Interviewer: A tyrosine at the end of a beta strand, close to a run of acidic residues, marks this site on the universal stress protein UspA-like protein from Halobacteria. The binder is a nanobody, and each chain is numbered sequentially.

The target: MHYLVAVDGSEPSDGALDHALMLSAALDASLTVAYAVEPNAVEPNADGDDSLYTEDPDDAEARGERIVADATGRAAENGVDAEAVLLYGDAVETITAYAAENGVDGIVVGHRGLSDRVEGMVGSVAKRLVANAAVPVTVVR

The starting binder: QLQLVESGGGLVQAGGSMRLSCAASRNVKNAKVGWHRQAPGKQRELVAKIFLGVITYADSVKGRFTISRDNTKNTVYLQMNSLKVEDTAVYYCAAPLYYSTFSYWGQGTQVTVSS

Backbone model:
Amino acid sequence: MHYLVAVDGSEPSDGALDHALMLSAALDASLTVAYAVEPNAVEPNADGDDSLYTEDPDDAEARGERIVADATGRAAENGVDAEAVLLYGDAVETITAYAAENGVDGIVVGHRGLSDRVEGMVGSVAKRLVANAAVPVTVVR
Amino acid sequence: QLQLVESGGGLVQAGGSMRLSCAASRNVKNAKVGWHRQAPGKQRELVAKIFLGVITYADSVKGRFTISRDNTKNTVYLQMNSLKVEDTAVYYCAAPLYYSTFSYWGQGTQVTVSS
Repeated sequence: MHYLVAVDGSEPSDGALDHALMLSAALDASLTVAYAVEPNAVEPNADGDDSLYTEDPDDAEARGERIVADATGRAAENGVDAEAVLLYGDAVETITAYAAENGVDGIVVGHRGLSDRVEGMVGSVAKRLVANAAVPVTVVR
Repeated sequence: QLQLVESGGGLVQAGGSMRLSCAASRNVKNAKVGWHRQAPGKQRELVAKIFLGVITYADSVKGRFTISRDNTKNTVYLQMNSLKVEDTAVYYCAAPLYYSTFSYWGQGTQVTVSS
């Protein structure tokens, strides 16, 4: 069994991580902590090369490094030896591709992310993962 | 598993041009890809990097070298113009696949610039 948890440094993603740690420990499963590096842009980069980024991609990458380092540190504190990955591009596209290519059996994600400010609603990443992933998705409130 | 294969190296006269290719075994469209070189007796140094369309060059090659990417062929190129004897080195391409550090390296291609 191999679980992937998507993190972004938000409180809901911390809850998702805690749930994934419990599952991995209970099932003796492997865990991957994933962060999608998406530099802020004027035109979203769905088509790639022509996006205008409002931040240095190296800064966005460094932010992701800190987030996954914190997450793997929490995993280690709970006796889980998790892998960390940085995925480059749209969160849903990269997470679903990674899961398909690396034998992920389930995806764990918070119900909303940092950019999802609408109270009480499931954020766009969680909705899109449920709609597009080829494996079970656990949305953690 | 990511595999990187460099090609295009060889012997060239000073002032000449050469194009190196780095063929990747998987899509590296959004990944950070760098060209590095190691001259005899020197530490390996970054020559050029491309990350989401942002390009960085070492000061020693600015204006002479151009990095580019063809995402349809999973290939990154290094066009080297106005070559100098001090550009003689083994050139490596490298990429992080799933981590921020350059963790996947090719075997290298020798570039020799004669005077």

How much of what follows is measured?

Designer: None. Structures and outcomes alike are computed predictions, plausible but unconfirmed.

Interviewer: What happens when binder tyrosine 98, in CDR3, changes to aspartate?

Designer: The variant ranks lower, so the start remains the incumbent, our best so far. Neither has a reliable placement on the target, so contacts cannot explain the drop.

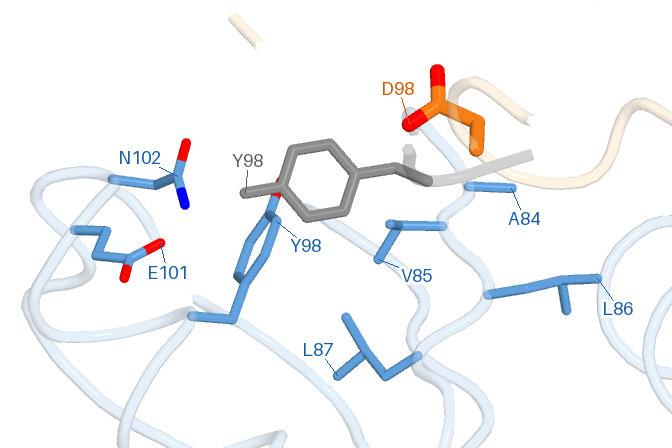
Binder tyrosine 98 (old side chain, gray) to aspartate (new, orange), with target residues including Val85, Leu87 and Glu101 in blue. Dashes in these pictures mark polar contacts in a single prediction; a bond that most other predictions lack is treated as absent in the text.

Interviewer: And serine 100 to arginine, in the same loop?

Designer: It underperforms in silico too. The binding geometry is again too uncertain to interpret, and serine stays.

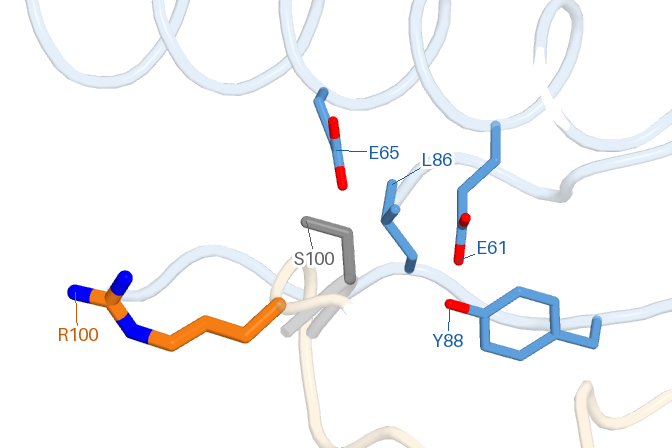
Binder serine 100 to arginine, with target Glu61, Glu65, Leu86 and Tyr88.

Interviewer: What about asparagine 30 to tryptophan in CDR1, together with valine 54 to lysine in CDR2?

Designer: The pair ranks higher and becomes the incumbent. The binder now takes a defined position, where its Lys54 lies against target Asp56 and Pro57 and forms salt bridges with Asp56 and Asp58. Binder Trp30 finds no lasting partner. Charge pairing is a plausible cause, but this variant cannot separate the mutations.

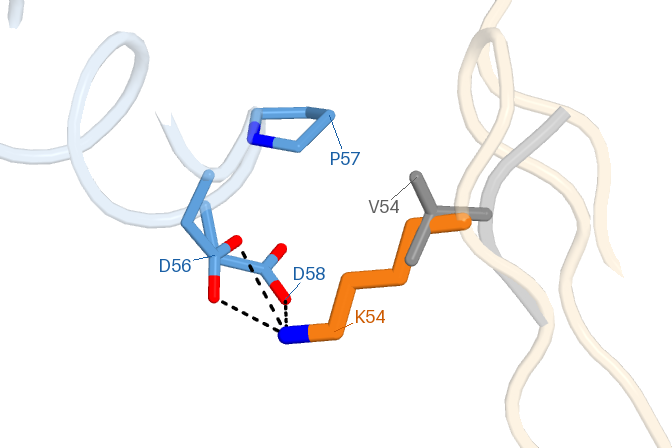
Binder valine 54 to lysine, with target Asp56, Pro57 and Asp58.

Interviewer: How does lysine 32 to tyrosine, in CDR1, compare?

Designer: It ranks far worse and is dropped. Binder Lys32 forms a salt bridge with Glu61 on a target helix. Tyrosine cannot supply that charge, which may be why the binder loses its defined placement.

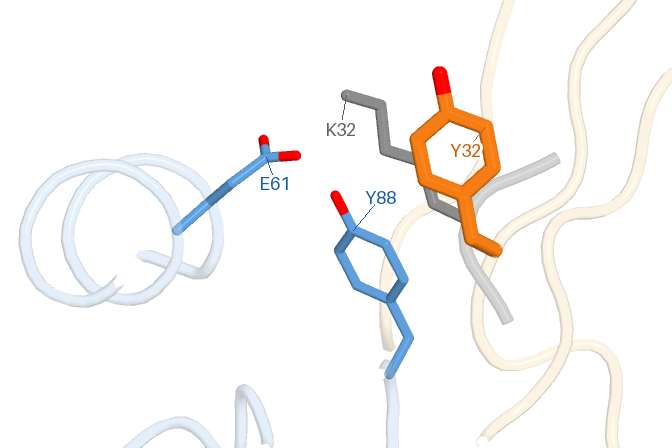
Binder lysine 32 to tyrosine, with target Glu61 and Tyr88.

Interviewer: And phenylalanine 51 to glutamate, in CDR2?

Designer: That is predicted to destabilize the complex severely. The incumbent's ring rests against target Pro57, Glu61 and Tyr88, the strand tyrosine you mention, while the variant has no dependable fit. Glutamate probably sacrifices that packing and brings negative charge to an acidic surface. Phenylalanine stays.

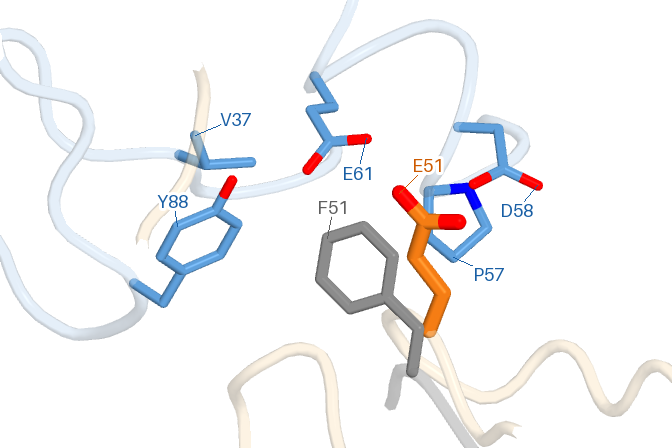
Binder phenylalanine 51 to glutamate, overlaid on the earlier pose, with target Pro57, Asp58, Glu61 and Tyr88.

Interviewer: What if CDR3 takes both leucine 97 to tryptophan and tyrosine 99 to tryptophan?

Designer: The variant ranks lower, and neither mutation is kept. In the incumbent, Leu97 only grazes target Leu86, while binder Tyr99 sits against it. With both tryptophans, no clear arrangement emerges. They may be too bulky beside the strand, though either could be responsible.

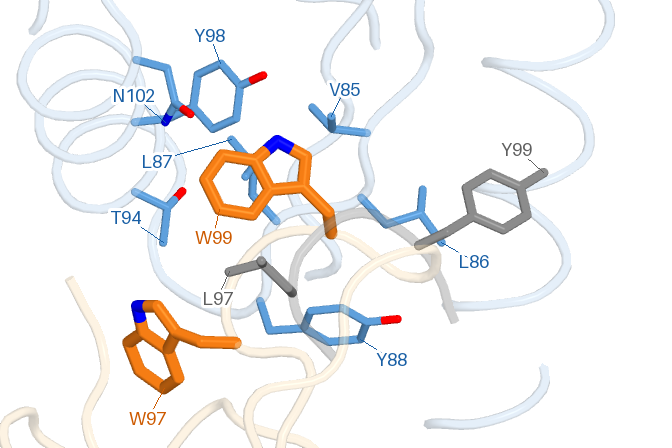
Binder leucine 97 and tyrosine 99 to tryptophan, overlaid on the earlier pose, with target Val85, Leu86, Leu87 and Tyr88.

Interviewer: And binder leucine 97 to arginine alone?

Designer: It ranks about level, so the incumbent stands. Arginine, like leucine, just brushes target Leu86, suggesting a peripheral position. A salt bridge appears between binder framework Arg69 and target Asp49, without evident benefit.

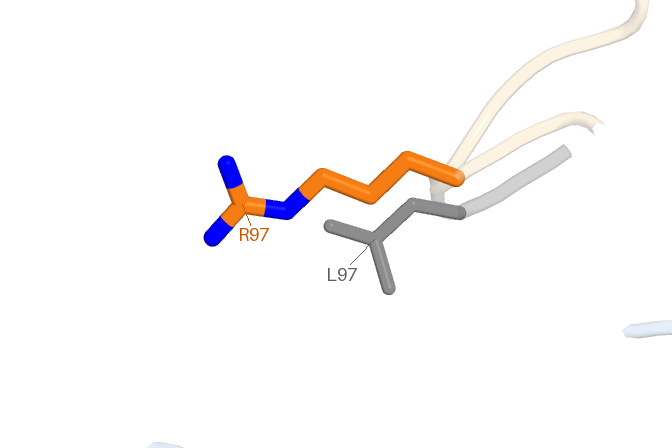
Binder leucine 97 to arginine, with no target residue near enough to draw.

Interviewer: What does binder lysine 32 to serine do?

Designer: It is expected to reduce affinity sharply, so lysine stays. The salt bridge to target Glu61 goes, along with any trustworthy placement. Since a small side chain and a large aromatic both fare badly, the missing charge is the likely common cause.

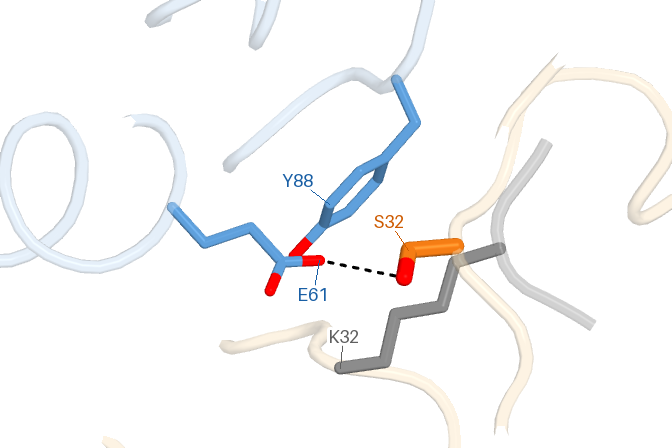
Binder lysine 32 to serine, with target Glu61 and Tyr88.

Interviewer: How about leucine 52 to phenylalanine, in CDR2?

Designer: This outperforms the incumbent in silico and replaces it. Leucine touches target Pro39 and Pro57. Phenylalanine keeps both and reaches target Val37, Glu38, Tyr53, Tyr88 and Gly89, so the broad ring seems to fill this pocket more fully. Elsewhere, binder Tyr99 gains contact with target Val85. Binder Lys49 loses its salt bridge to target Asp58, and binder Lys54 and Ser100 lose packing against target Asp56 and Glu61, respectively.

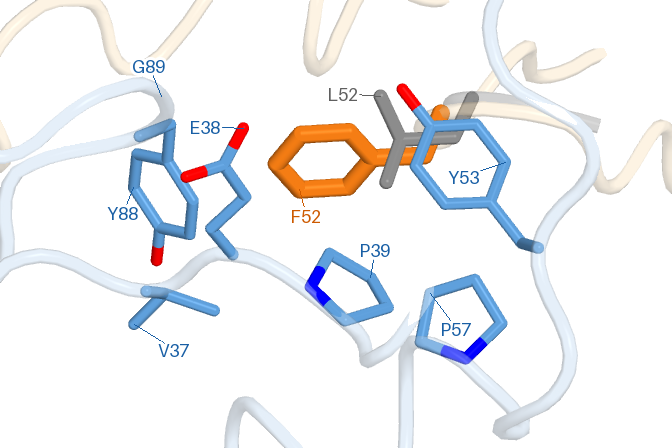
Binder leucine 52 to phenylalanine, with target Val37, Pro39, Tyr53, Pro57 and Tyr88.

Interviewer: And tyrosine 99 to phenylalanine, in CDR3?

Designer: The rank is essentially unchanged, and the mutation is not kept. Tyrosine lies against target Val85 and Leu86, with a backbone-to-backbone hydrogen bond to Leu86. Phenylalanine instead touches target Ala84 and hydrogen bonds through its backbone to target Tyr88. It looks like an even trade.

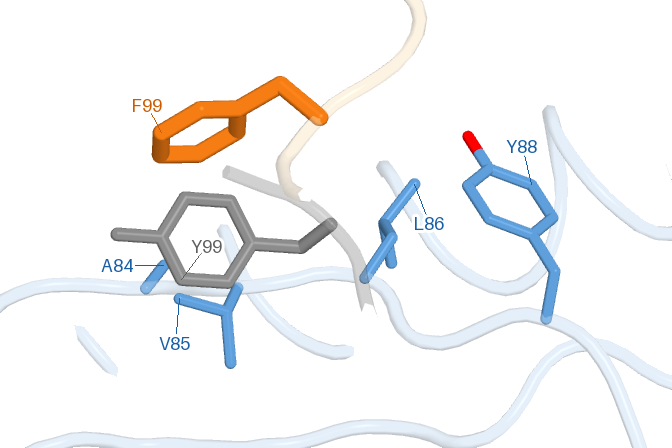
Binder tyrosine 99 to phenylalanine, the old binder overlaid on the new pose, with target Ala84, Val85, Leu86 and Tyr88.

Interviewer: What about lysine 29 to aspartate with lysine 32 to methionine, both in CDR1?

Designer: Together they rank far lower and are discarded. In the incumbent, Lys29 pairs with target Glu93, while binder Lys32 pairs with target Glu61 and leans on Tyr88. The variant can make neither salt bridge and has no settled position. Methionine is long but uncharged, which fits the earlier pattern, though the aspartate may share the blame.

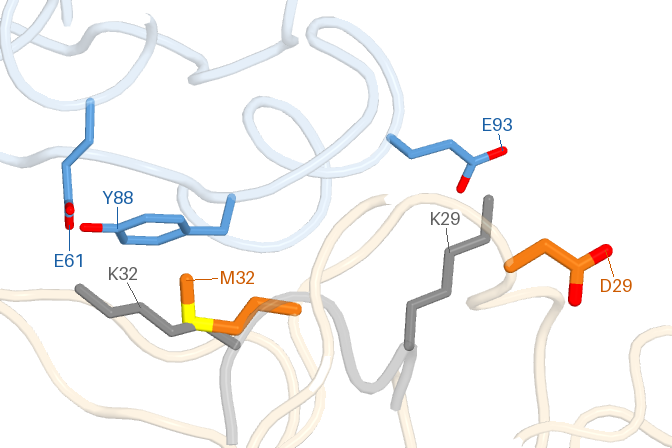
Binder lysine 29 to aspartate and lysine 32 to methionine, with target Glu61, Tyr88 and Glu93.

Interviewer: And binder tyrosine 99 to threonine?

Designer: That is predicted to stabilize the complex, giving a new incumbent. Threonine exchanges tyrosine's contacts with target Val85 and Leu86 for a hydrogen bond from its backbone to target Tyr88. Phenylalanine makes that bond too, so it is unlikely to explain the gain alone. Here, binder Ser100 also regains contact with target Glu61 and hydrogen bonds to Glu65. Perhaps the smaller residue lets the loop settle against the helix.

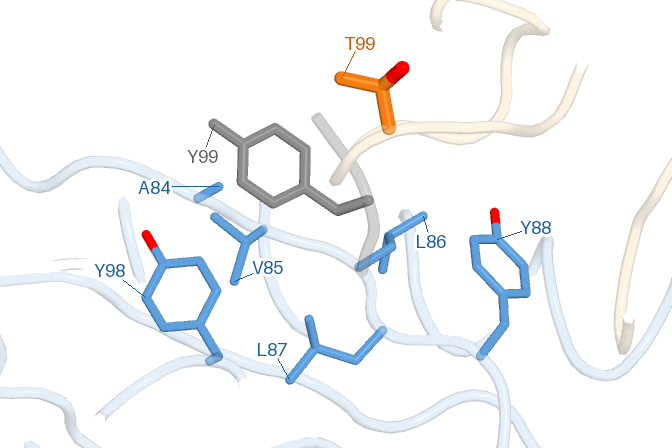
Binder tyrosine 99 to threonine, with target Val85, Leu86, Leu87 and Tyr88.

Interviewer: What does isoleucine 55 to threonine do in CDR2?

Designer: It ranks much the same, so isoleucine stays. Neither residue consistently touches the target. Binder Lys32 and Phe52 lose their packing against target Tyr88, at no apparent cost.

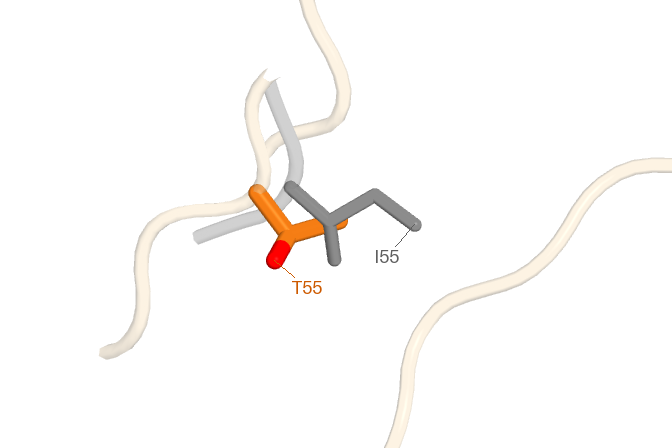
Binder isoleucine 55 to threonine, with no target residue near enough to draw.

Interviewer: And binder threonine 99 to leucine?

Designer: Leucine ranks worse and is set aside. It touches target Ala84 but lacks the backbone hydrogen bond to target Tyr88. Next door, binder Tyr98 loses its packing against Val85, Leu87 and the target's own Tyr98. Position 99 may matter largely through how it seats its neighbours.

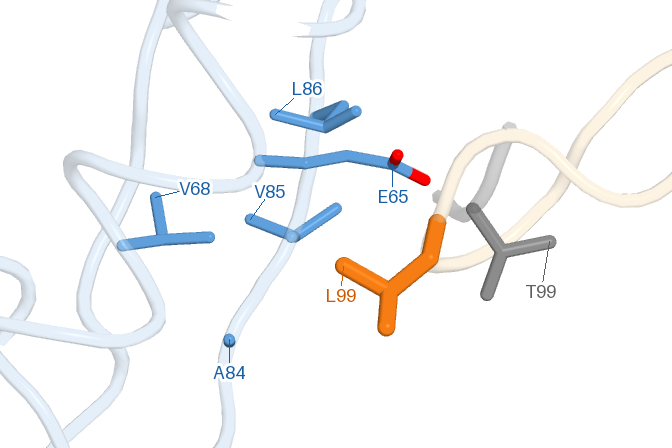
Binder threonine 99 to leucine, with target Glu65, Ala84, Val85 and Leu86.

Interviewer: How does binder phenylalanine 51 to tyrosine fare?

Designer: It underperforms badly in silico, and phenylalanine remains. Both rings contact target Pro57, Asp58, Glu61 and Tyr88, and tyrosine even adds hydrogen bonds to Glu61 and the Pro57 backbone. The contacts don't explain the loss, although stripping water from the hydroxyl might cost more than those bonds repay.

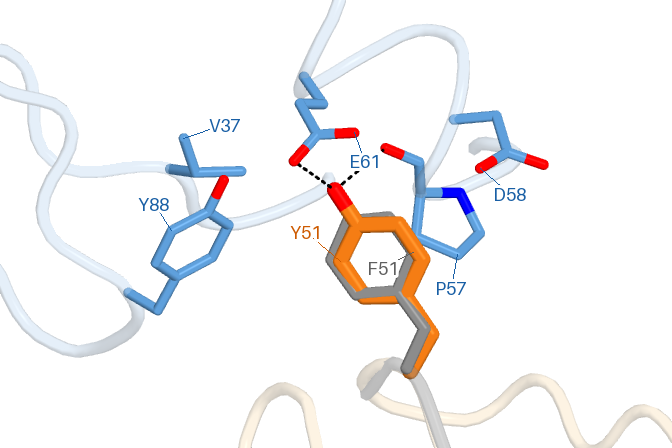
Binder phenylalanine 51 to tyrosine, with target Pro57, Asp58, Glu61 and Tyr88.

Interviewer: And tryptophan 30 to asparagine, restoring the starting residue in CDR1?

Designer: It is expected to enhance affinity and is carried forward. Where tryptophan has no stable contact, asparagine hydrogen bonds to the backbone of target Gly48 and rests against target Tyr88. A compact polar residue seems to suit this spot, even though binder Lys29 loses its salt bridge to target Glu93, and binder Ala31 and Lys32 lose contact with Tyr88. This also hints that binder Lys54 drives the earlier paired gain, though the background differs.

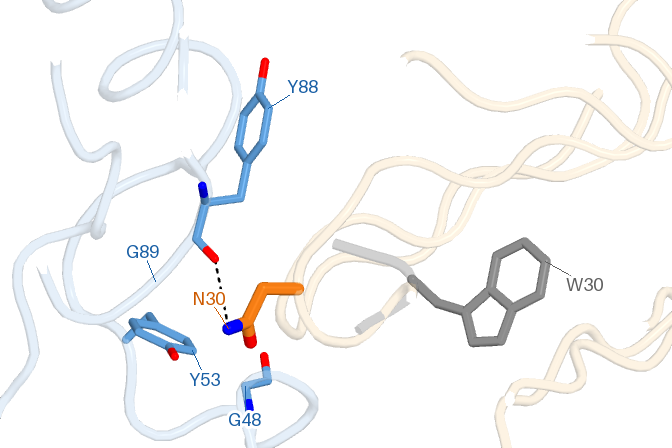
Binder tryptophan 30 to asparagine, the old binder overlaid on the new pose, with target Gly48, Tyr53, Tyr88 and Gly89.

Interviewer: Which design ranks best overall?

Designer: This incumbent, which differs from the start by leucine 52 to phenylalanine, valine 54 to lysine and tyrosine 99 to threonine. It ranks far higher than the start, with a confidently predicted interface.

Its sequence: QLQLVESGGGLVQAGGSMRLSCAASRNVKNAKVGWHRQAPGKQRELVAKIFFGKITYADSVKGRFTISRDNTKNTVYLQMNSLKVEDTAVYYCAAPLYTSTFSYWGQGTQVTVSS

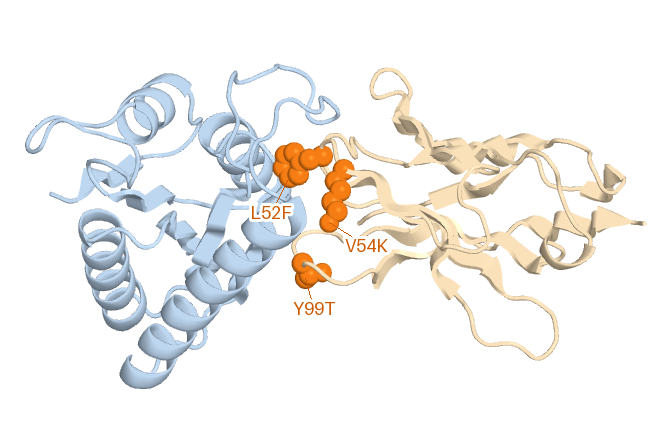
The final complex, with the target pale blue, the binder pale orange and side chains that differ from the start as orange spheres.

Interviewer: So what does this target want from a binder?

Designer: The predictions favor positive charge facing its acidic residues, with binder Lys32 at target Glu61 and probably binder Lys54 at target Asp56 and Asp58. Binder Arg26, Lys49 and Arg69 add modelled salt bridges that no mutation tests.

They favor phenylalanine at binder positions 51 and 52, around target Pro57 and Tyr88, and a small hydrogen-bonding residue at binder position 30. In CDR3, they favor Tyr98, which pairs its backbone with target Leu86 and hydrogen bonds to target Glu101 and Asn102, followed by the binder's small, polar Thr99 and Ser100.

In the binder, they disfavor removing the charge at 32, adding a hydroxyl or negative charge at 51, and placing aspartate at 98, bulky residues at 99 or arginine at 100.